# A minibinder at the active site of caspase-3

The target is caspase-3 from Ranoidea: MAEEEGHSFQNVTEPSDSNRKNYSITRDEDLEDIKKYKYDLDYPEKGVCVIINMEKLDDELIYKEKLKTGNRPGTNKDVESLSEVFTSYGFEVRIENNATAGRIAEVMKEVAEEDHSQRGCFVCVVLSHGKDGGFYCYDDFMEEEFLFNLFKGESCKQLVGKPKLFFIQACRGDKFDSGVTPYASVATTSTGRIPIEADFLCHYSTSQGYVAFRHVSYGSWFIQSLCEMLKKYGKKYELMQILTRVNHKVALEYEANGKKEMPCIVSKLTKDLYL

The starting design is a 69-residue minibinder: MTVTLDDRGFLYVDKTFENPDTGELEARQFVYFLDEDVTDEEIQAIVDGLETADYATLRETYEGTIFMD

Predicted starting complex, target first:
């Protein structure tokens, strides 16, 4: 029986130091520095991809939260597209449909406690209704920070230093984006220090405080754009370049009666990522 | 048929109608994103159109619906 021997399998395609001629001032320590800025995904397994999919919410929750729409027709198209693209990347895709908050908490705690030593990455996708700070499970609201905390360094040691990617399709408030020409103003973003919560990326379908859209038959604007860009630009482009193209597509190619959607990338990644 | 207009200009129409091929009742929600200057007459035209539409029209209208999450 063939045994899986992850890190002993060598198909590294990095440039060889031994046979290069350089006509510039490139030195060996420059090549080593370049390697410092790229996540190493040379593992036998890509990782787990968990899809949390809410097609239905409990009627009592819908009433209590005064949701206008309880069901989420179109979301299963998102699940299909996500499953196809992440499977093609080599992820082990797992789907939780219409799960309670307690079930989701249990499943995600179990995933965080798994043996990730042979895995390079982790992905979680959330497809639900939401409001600022989180999303609805079948029976209750879950804060997104609860999910993130399960995978933070001290809580999930085997994913330390590995990229943890979250894609969240849910409203983040009630505001509409009526589409305007953006001002050319950029706020200073210098932090001065690296946060201890490194190697997380969260790509939200919309900006904080705003709604996110889903077509009844074709799926959400964000998830469908994400899957298309990952499929088209796949393993050739760095992840931020792909996700910026997702932002471009959603922001510029979609509209519902003058209303727009602007996805938001929150990156704590510390290296370039090629999936 | 239930019609709701919220403060943000969303018109929600909840309608139950029969599928003529199966005889089953379908409960669907239709959502319209109305402009700030929409008139009561325009709203009433939407509601009247849904009230009198046949099954094929209701299905086609529903299949074009965009929801918020």
């Amino acid at each position: 029986m063939a045994e899986e021997e992850g890190h002993s399998f060598q198909n590294v395609t990095e440039p060889s130091d031994s046979n290069r001629k350089n006509y510039s001032i490139t030195r060996d320590e420059d090549l080593e520095d370049i390697k410092k800025y790229k996540y190493d995904l040379d593992y036998p397994e890509k990782g787990v991809c968990v899809i949390i999919n809410m097609e239905k919410l409990d009627d009592e929750l819908i009433y209590k939260e005064k949701l206008k729409t309880g069901n989420r027709p179109g979301t299963n198209k998102d699940v299909e597209s996500l499953s196809e693209v992440f499977t093609s990347y080599g992820f082990e895709v797992r789907i939780e449909n219409n799960a309670t908050a307690g079930r989701i908490a249990e499943v995600m705690k179990e995933v965080a406690e798994e043996d990730h030593s042979q895995r390079g990455c982790f992905v979680c996708v959330v497809l639900s209704h939401g409001k600022d700070g989180g999303f609805y499970c079948y029976d209750d609201f879950m804060e997104e920070e609860f999910l993130f905390n399960l995978f933070k360094g001290e809580s999930c040691k085997q994913l330390v230093g590995k990229p943890k990617l979250f894609f969240i399709q849910a409203c983040r408030g009630d505001k509409f984006d009526s589409g305007v020409t953006p001002y050319a103003s950029v706020a200073t973003t210098s932090t001065g220090r690296i946060p201890i919560e490194a190697d997380f990326l969260c790509h939200y379908s919309t900006s904080q405080g705003y709604v996110a859209f889903r077509h009844v038959s074709y799926g959400s604007w964000f998830i469908q754009s994400l899957c298309e860009m990952l499929k088209k630009y796949g393993k050739k482009y760095e992840l931020m370049q792909i996700l910026t193209r997702v932002n471009h597509k959603v922001a510029l190619e979609y509209e519902a009666n003058g209303k727009k959607e602007m996805p938001c990338i929150v990156s704590k990644l510390t290296k370039d990522l090629y999936l | 048929m239930t019609v709701t207009l919220d403060d943000r200009g969303f018109l929600y129409v909840d309608k139950t109608f029969e599928n003529p091929d199966t005889g089953e009742l379908e409960a669907r929600q239709f959502v319209y994103f109305l402009d700030e200057d929409v008139t009561d007459e325009e709203i009433q035209a939407i509601v009247d159109g849904l009230e009198t539409a046949d099954y094929a029209t209701l299905r086609e209208t529903y299949e074009g619906t965009i929801f918020m999450d």

Caspase-3 is a cysteine protease that cuts after aspartate. The binder lays its fourth strand along target F213 to V216, ending with its own D69 in a pocket lined by target R72, Q169, R214 and the catalytic H129 and C171. Other parts of the binder meet target loops at F176, at K68 and T69, and at A256 and N257. All structures and binding effects described here are computed, not measured in the laboratory.

## The groove and the catalytic pocket

F67Q, in the binder's fourth strand, is predicted to improve binding over the start and becomes the running best. Like phenylalanine, glutamine rests against target P73 and V216 and pairs its backbone with R214. It gives up packing on target T69, which binder Q29 takes over, and adds a hydrogen bond to R214. A polar side chain may suit this spot beside an arginine better than a purely hydrophobic ring.

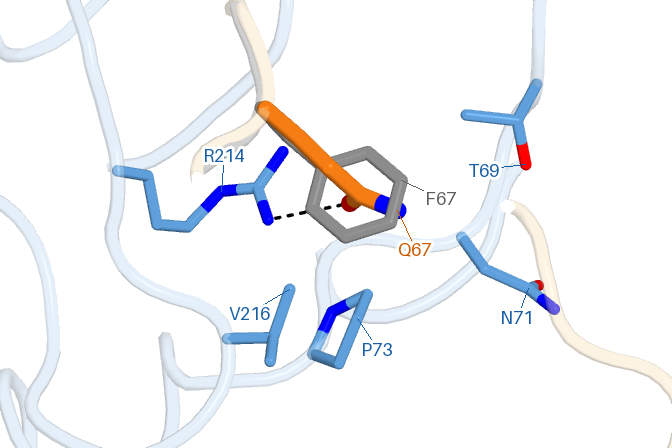
F67Q, with the old side chain gray, the new one orange, and target residues including T69, P73, R214 and V216 blue. These views use one predicted model apiece and draw its polar contacts as dashes; some don't hold up in repeat predictions, and the text doesn't count them.

D69L, at the binder's C-terminus, underperforms in silico by a wide margin. The aspartate forms salt bridges with target R72 and R214 and a hydrogen bond with Q169, while its backbone bonds to H129, G130 and A212. The leucine variant cannot be placed reliably, presumably because a bulky hydrocarbon offers nothing to this polar, positively charged pocket.

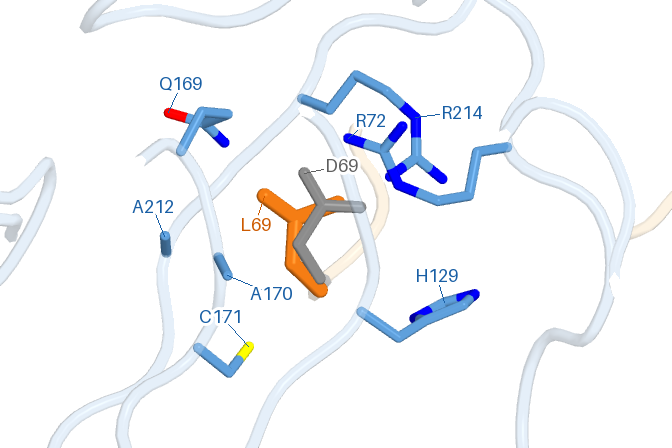
D69L among target R72, Q169, C171 and R214.

D69W is predicted to impair binding severely, and again no trustworthy pose emerges. Tryptophan cannot reproduce the salt bridges and is probably too large for the space by target S128 and A170.

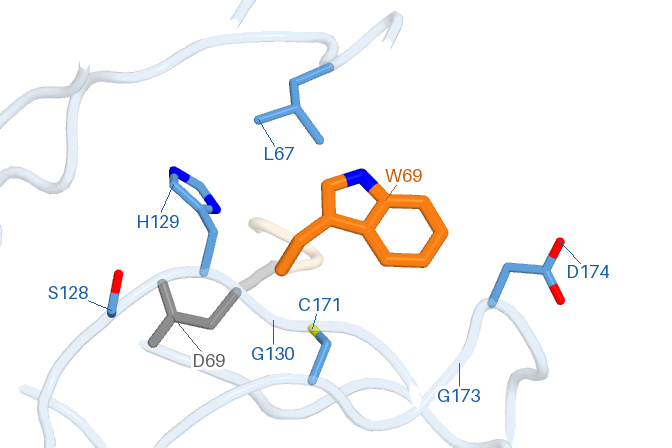
D69W with target S128, H129, G130 and C171.

Back in the fourth strand, Q67W greatly underperforms the running best in silico. There is no dependable complex to compare with glutamine's contacts, but the indole may be too big to lie by target P73 and V216 while the backbone stays paired with R214.

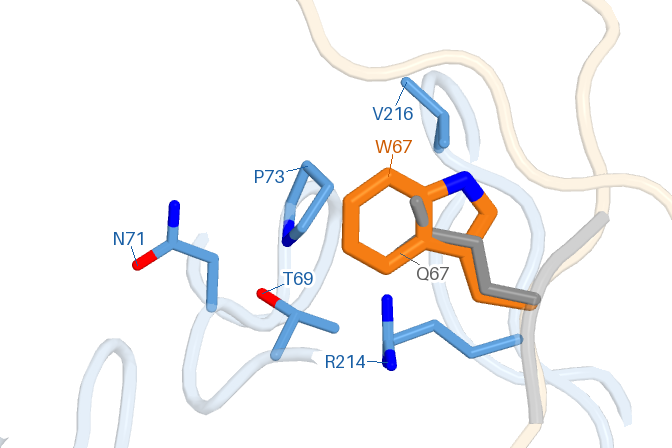
Q67W beside target P73, R214 and V216.

D35N and Q67H together are predicted to improve binding, and both are carried forward. In a binder loop, residue 35 loses its charge and moves its hydrogen bond from target N257 to K259. H67 keeps the backbone pairing and the packing on target P73 and V216, and touches T69, but lacks glutamine's extra bond to R214. Binder M68 also loses contact with target F176. These trades do not clearly explain the gain, and neither mutation can be credited alone.

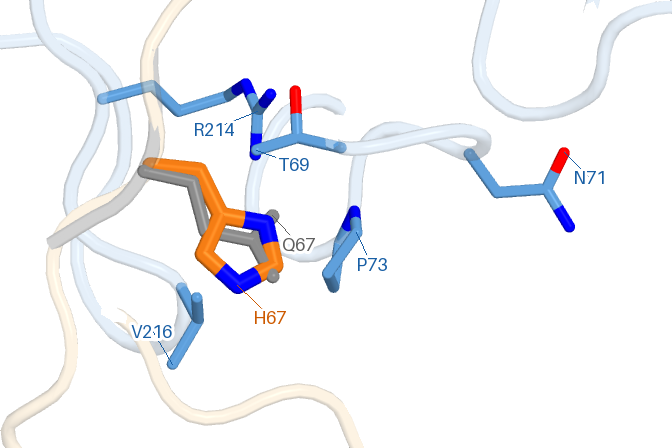
Q67H beside target T69, P73, R214 and V216.

D69N is predicted to impair binding, so aspartate stays. Asparagine has nearly the same shape and still reaches target R72, Q169 and R214, but hydrogen bonds replace the salt bridges, and the backbone bonds to G130 and C171 disappear. Binder H67 and M68 also lose their packing on target T69 and F213, respectively. The neutral amide seems to seat the end of the strand less well.

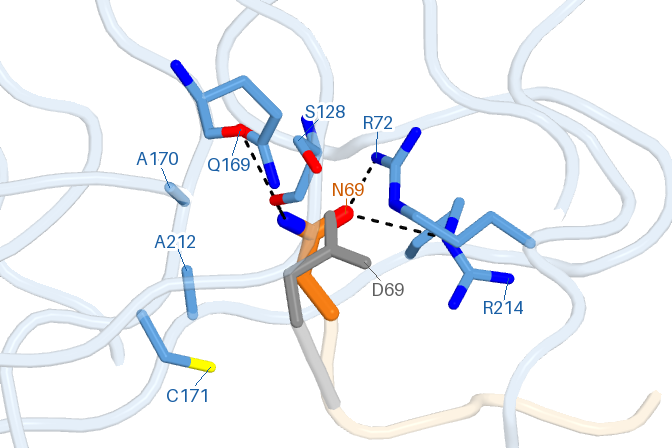
D69N among target R72, Q169, A212 and R214.

## The F176 patch

F10V, in the binder's second strand, outperforms the running best in silico and is kept. Valine still touches target F176, and binder F33 and M68 now pack on that ring too, although binder D69 loses its backbone bond to target C171. The smaller side chain, which also suits a strand, plausibly lets its neighbours close around F176.

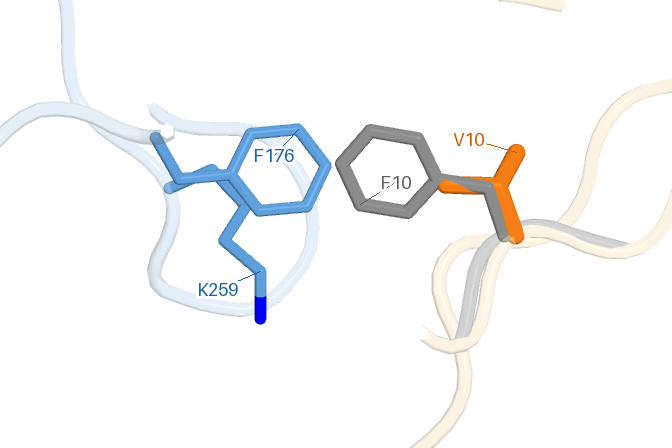
F10V with target F176 and K259.

## The second helix and the C-terminus

E63L combined with D69S leaves predicted binding about the same, and neither is retained. Residue 63, in the binder's second helix, bonds to target S217 through its backbone, which leucine does as well. S69 loses the salt bridges but finds another arrangement, lying against target H129 and C171, bonding to the C171 backbone, and using its own backbone to reach R72, Q169 and A212. A small polar residue may therefore be workable here, though compensation from E63L cannot be excluded.

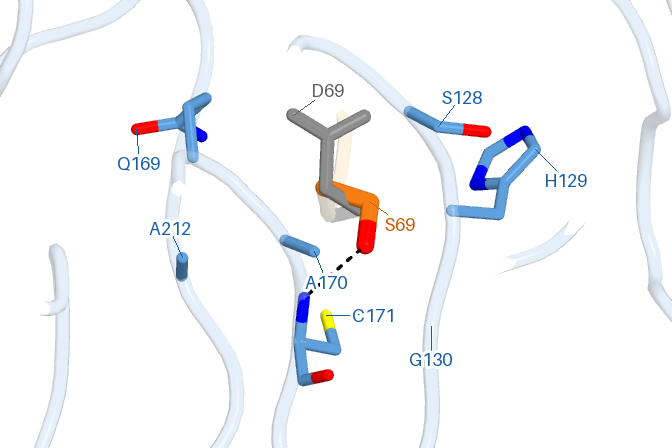
D69S among target H129, Q169, C171 and A212.

G64N, at the end of the same helix, performs on a par with the running best in silico and is set aside. Glycine and asparagine both only graze target H215, so the added amide appears to have little to do.

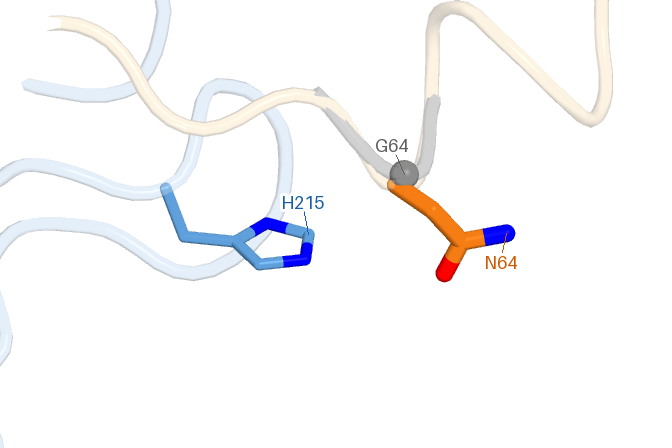
G64N near target H215.

## Around the rim of the site

R8L, in a binder loop, makes no appreciable difference to predicted binding, and arginine stays. Leucine loses the hydrogen bond to the backbone of target D174 but still lies against D174 and F176, suggesting that this bond is dispensable.

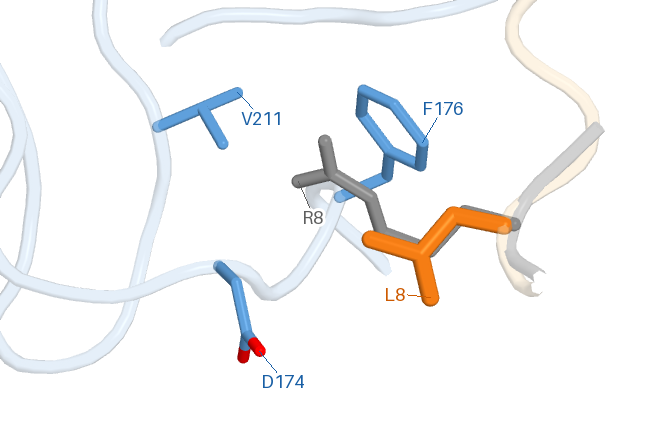
R8L beside target D174, F176 and V211.

In the second strand, Y12H roughly matches the running best in silico without replacing it. Either ring rests on target K68, so tyrosine's extra reach and hydroxyl apparently add little.

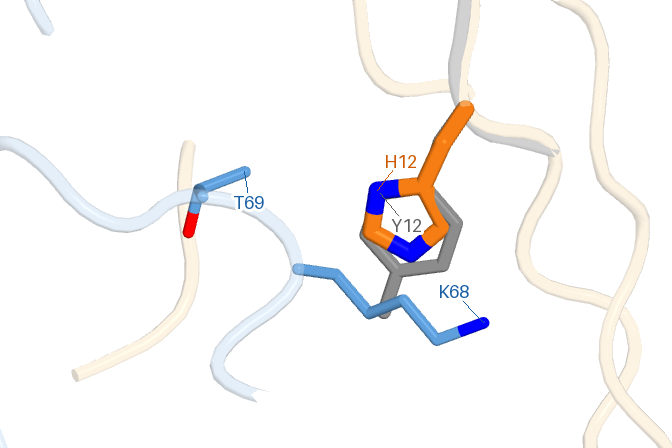
Y12H beside target K68 and T69.

Predicted binding is also essentially unchanged by F33Y, in the third strand, and phenylalanine remains. Tyrosine packs against the same target F176, F213 and A256 and keeps the backbone bond to N257. Its hydroxyl gains no partner on the target.

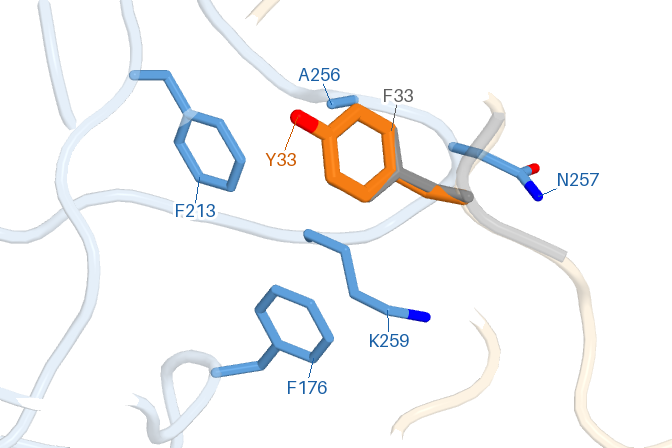
F33Y among target F176, F213, A256 and N257.

## The pocket and its flanking loops

D69W, now made in the design carrying V10, N35 and H67, underperforms heavily in silico. The aspartate's network with target R72, Q169 and R214 again gives way to a complex that cannot be modelled with confidence. The intervening mutations do not seem to make tryptophan any easier to accommodate.

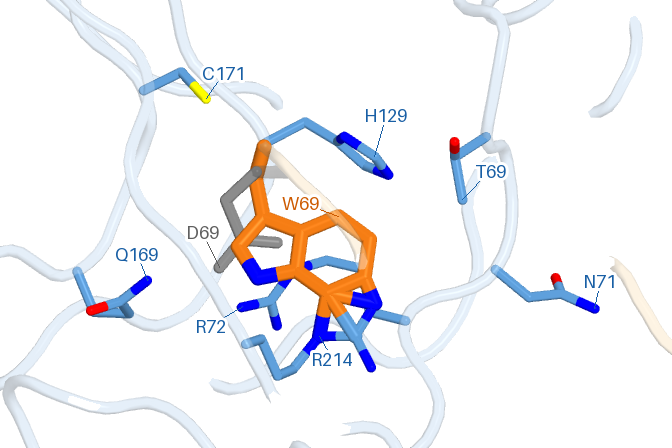
D69W with target R72, H129, Q169 and R214.

R8I is predicted to leave binding much as it is, and is not adopted. Isoleucine drops this loop residue's contacts with target D174 altogether and keeps only F176. As with leucine, an aliphatic surface against that ring appears to serve as well as arginine.

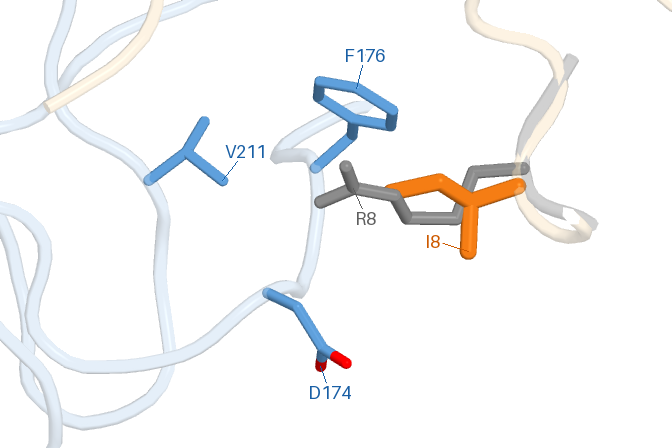
R8I beside target D174, F176 and V211.

V10Y together with G64N is predicted to impair binding greatly. Unlike valine, Y10 makes no lasting contact with the target, while N64 still only brushes target H215. Binder R8 loses its hydrogen bond to target D174 and its packing on F176. Binder N35, which bonds to target N257 in the running best, loses that link, although binder D69 regains its backbone bond to target C171. Since G64N alone is neutral, V10Y is the likely cause, perhaps because a large ring disturbs the packing around F176.

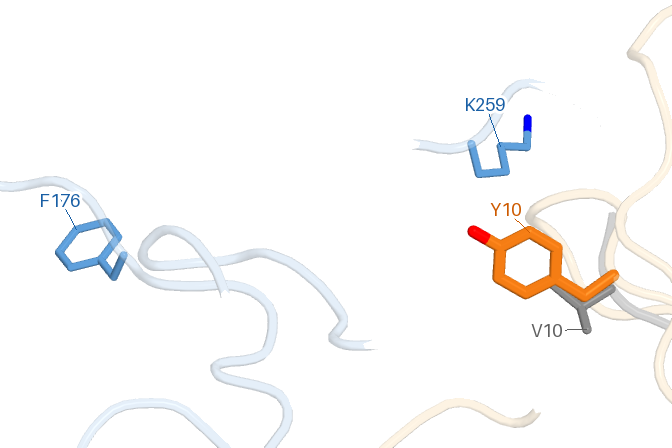
V10Y with target F176 and K259.

Y12R comes out level with the running best in silico, so tyrosine stays. Arginine lies against target K68 as the rings do, despite the like charge, and binder Q29 picks up a hydrogen bond to target T69 without evident benefit.

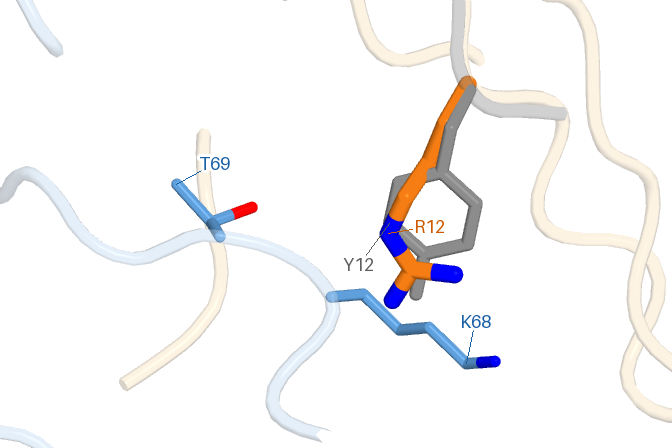
Y12R beside target K68 and T69.

F33L has little effect on predicted binding and is not carried forward. Leucine preserves the packing on target F176, F213 and A256 and the backbone bond to N257, and also touches K259. Hydrophobic bulk seems sufficient here without an aromatic ring.

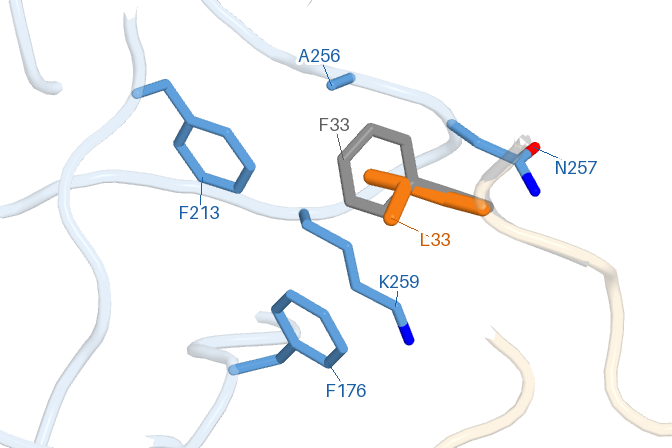
F33L among target F176, F213, A256, N257 and K259.

## The whole interface

The best design of the series carries F10V, D35N and F67H, the last by way of glutamine, and it far outperforms the start in silico, with a confidently modelled interface.

Its sequence is: MTVTLDDRGVLYVDKTFENPDTGELEARQFVYFLNEDVTDEEIQAIVDGLETADYATLRETYEGTIHMD

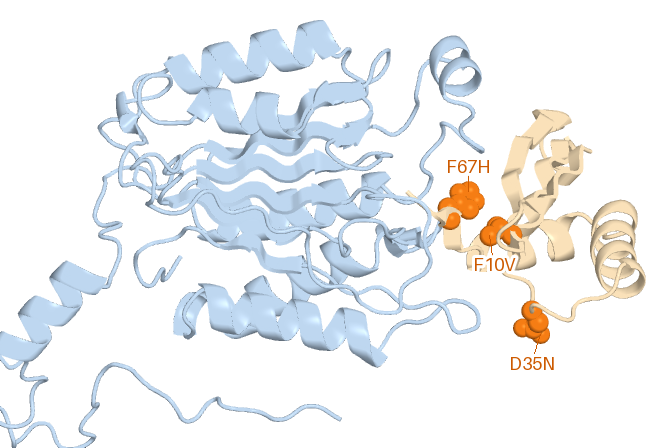
The final complex, with the target pale blue, the binder pale orange, and side chains that differ from the start as orange spheres.

The predictions favor a binder whose residues 65 to 69 run along the groove, pairing backbone to backbone with target V216, R214 and A212, and ending in an aspartate between target R72 and R214. Leucine and tryptophan at position 69 are strongly disfavored, and asparagine carries a smaller cost. Serine is tolerated, at least alongside E63L. At binder position 67, a medium-sized polar side chain is preferred, either glutamine or histidine (the latter tested only with N35), and tryptophan is to be avoided. On either side, binder I66 and M68 make hydrophobic contacts around target F213, though neither is varied.

Around target F176, the predictions favor a compact hydrophobic residue such as valine at binder position 10 over an aromatic one, supported by phenylalanine, tyrosine or leucine at 33. Binder positions 8, 12 and 64 accept the substitutions tried there singly, with no predicted gain.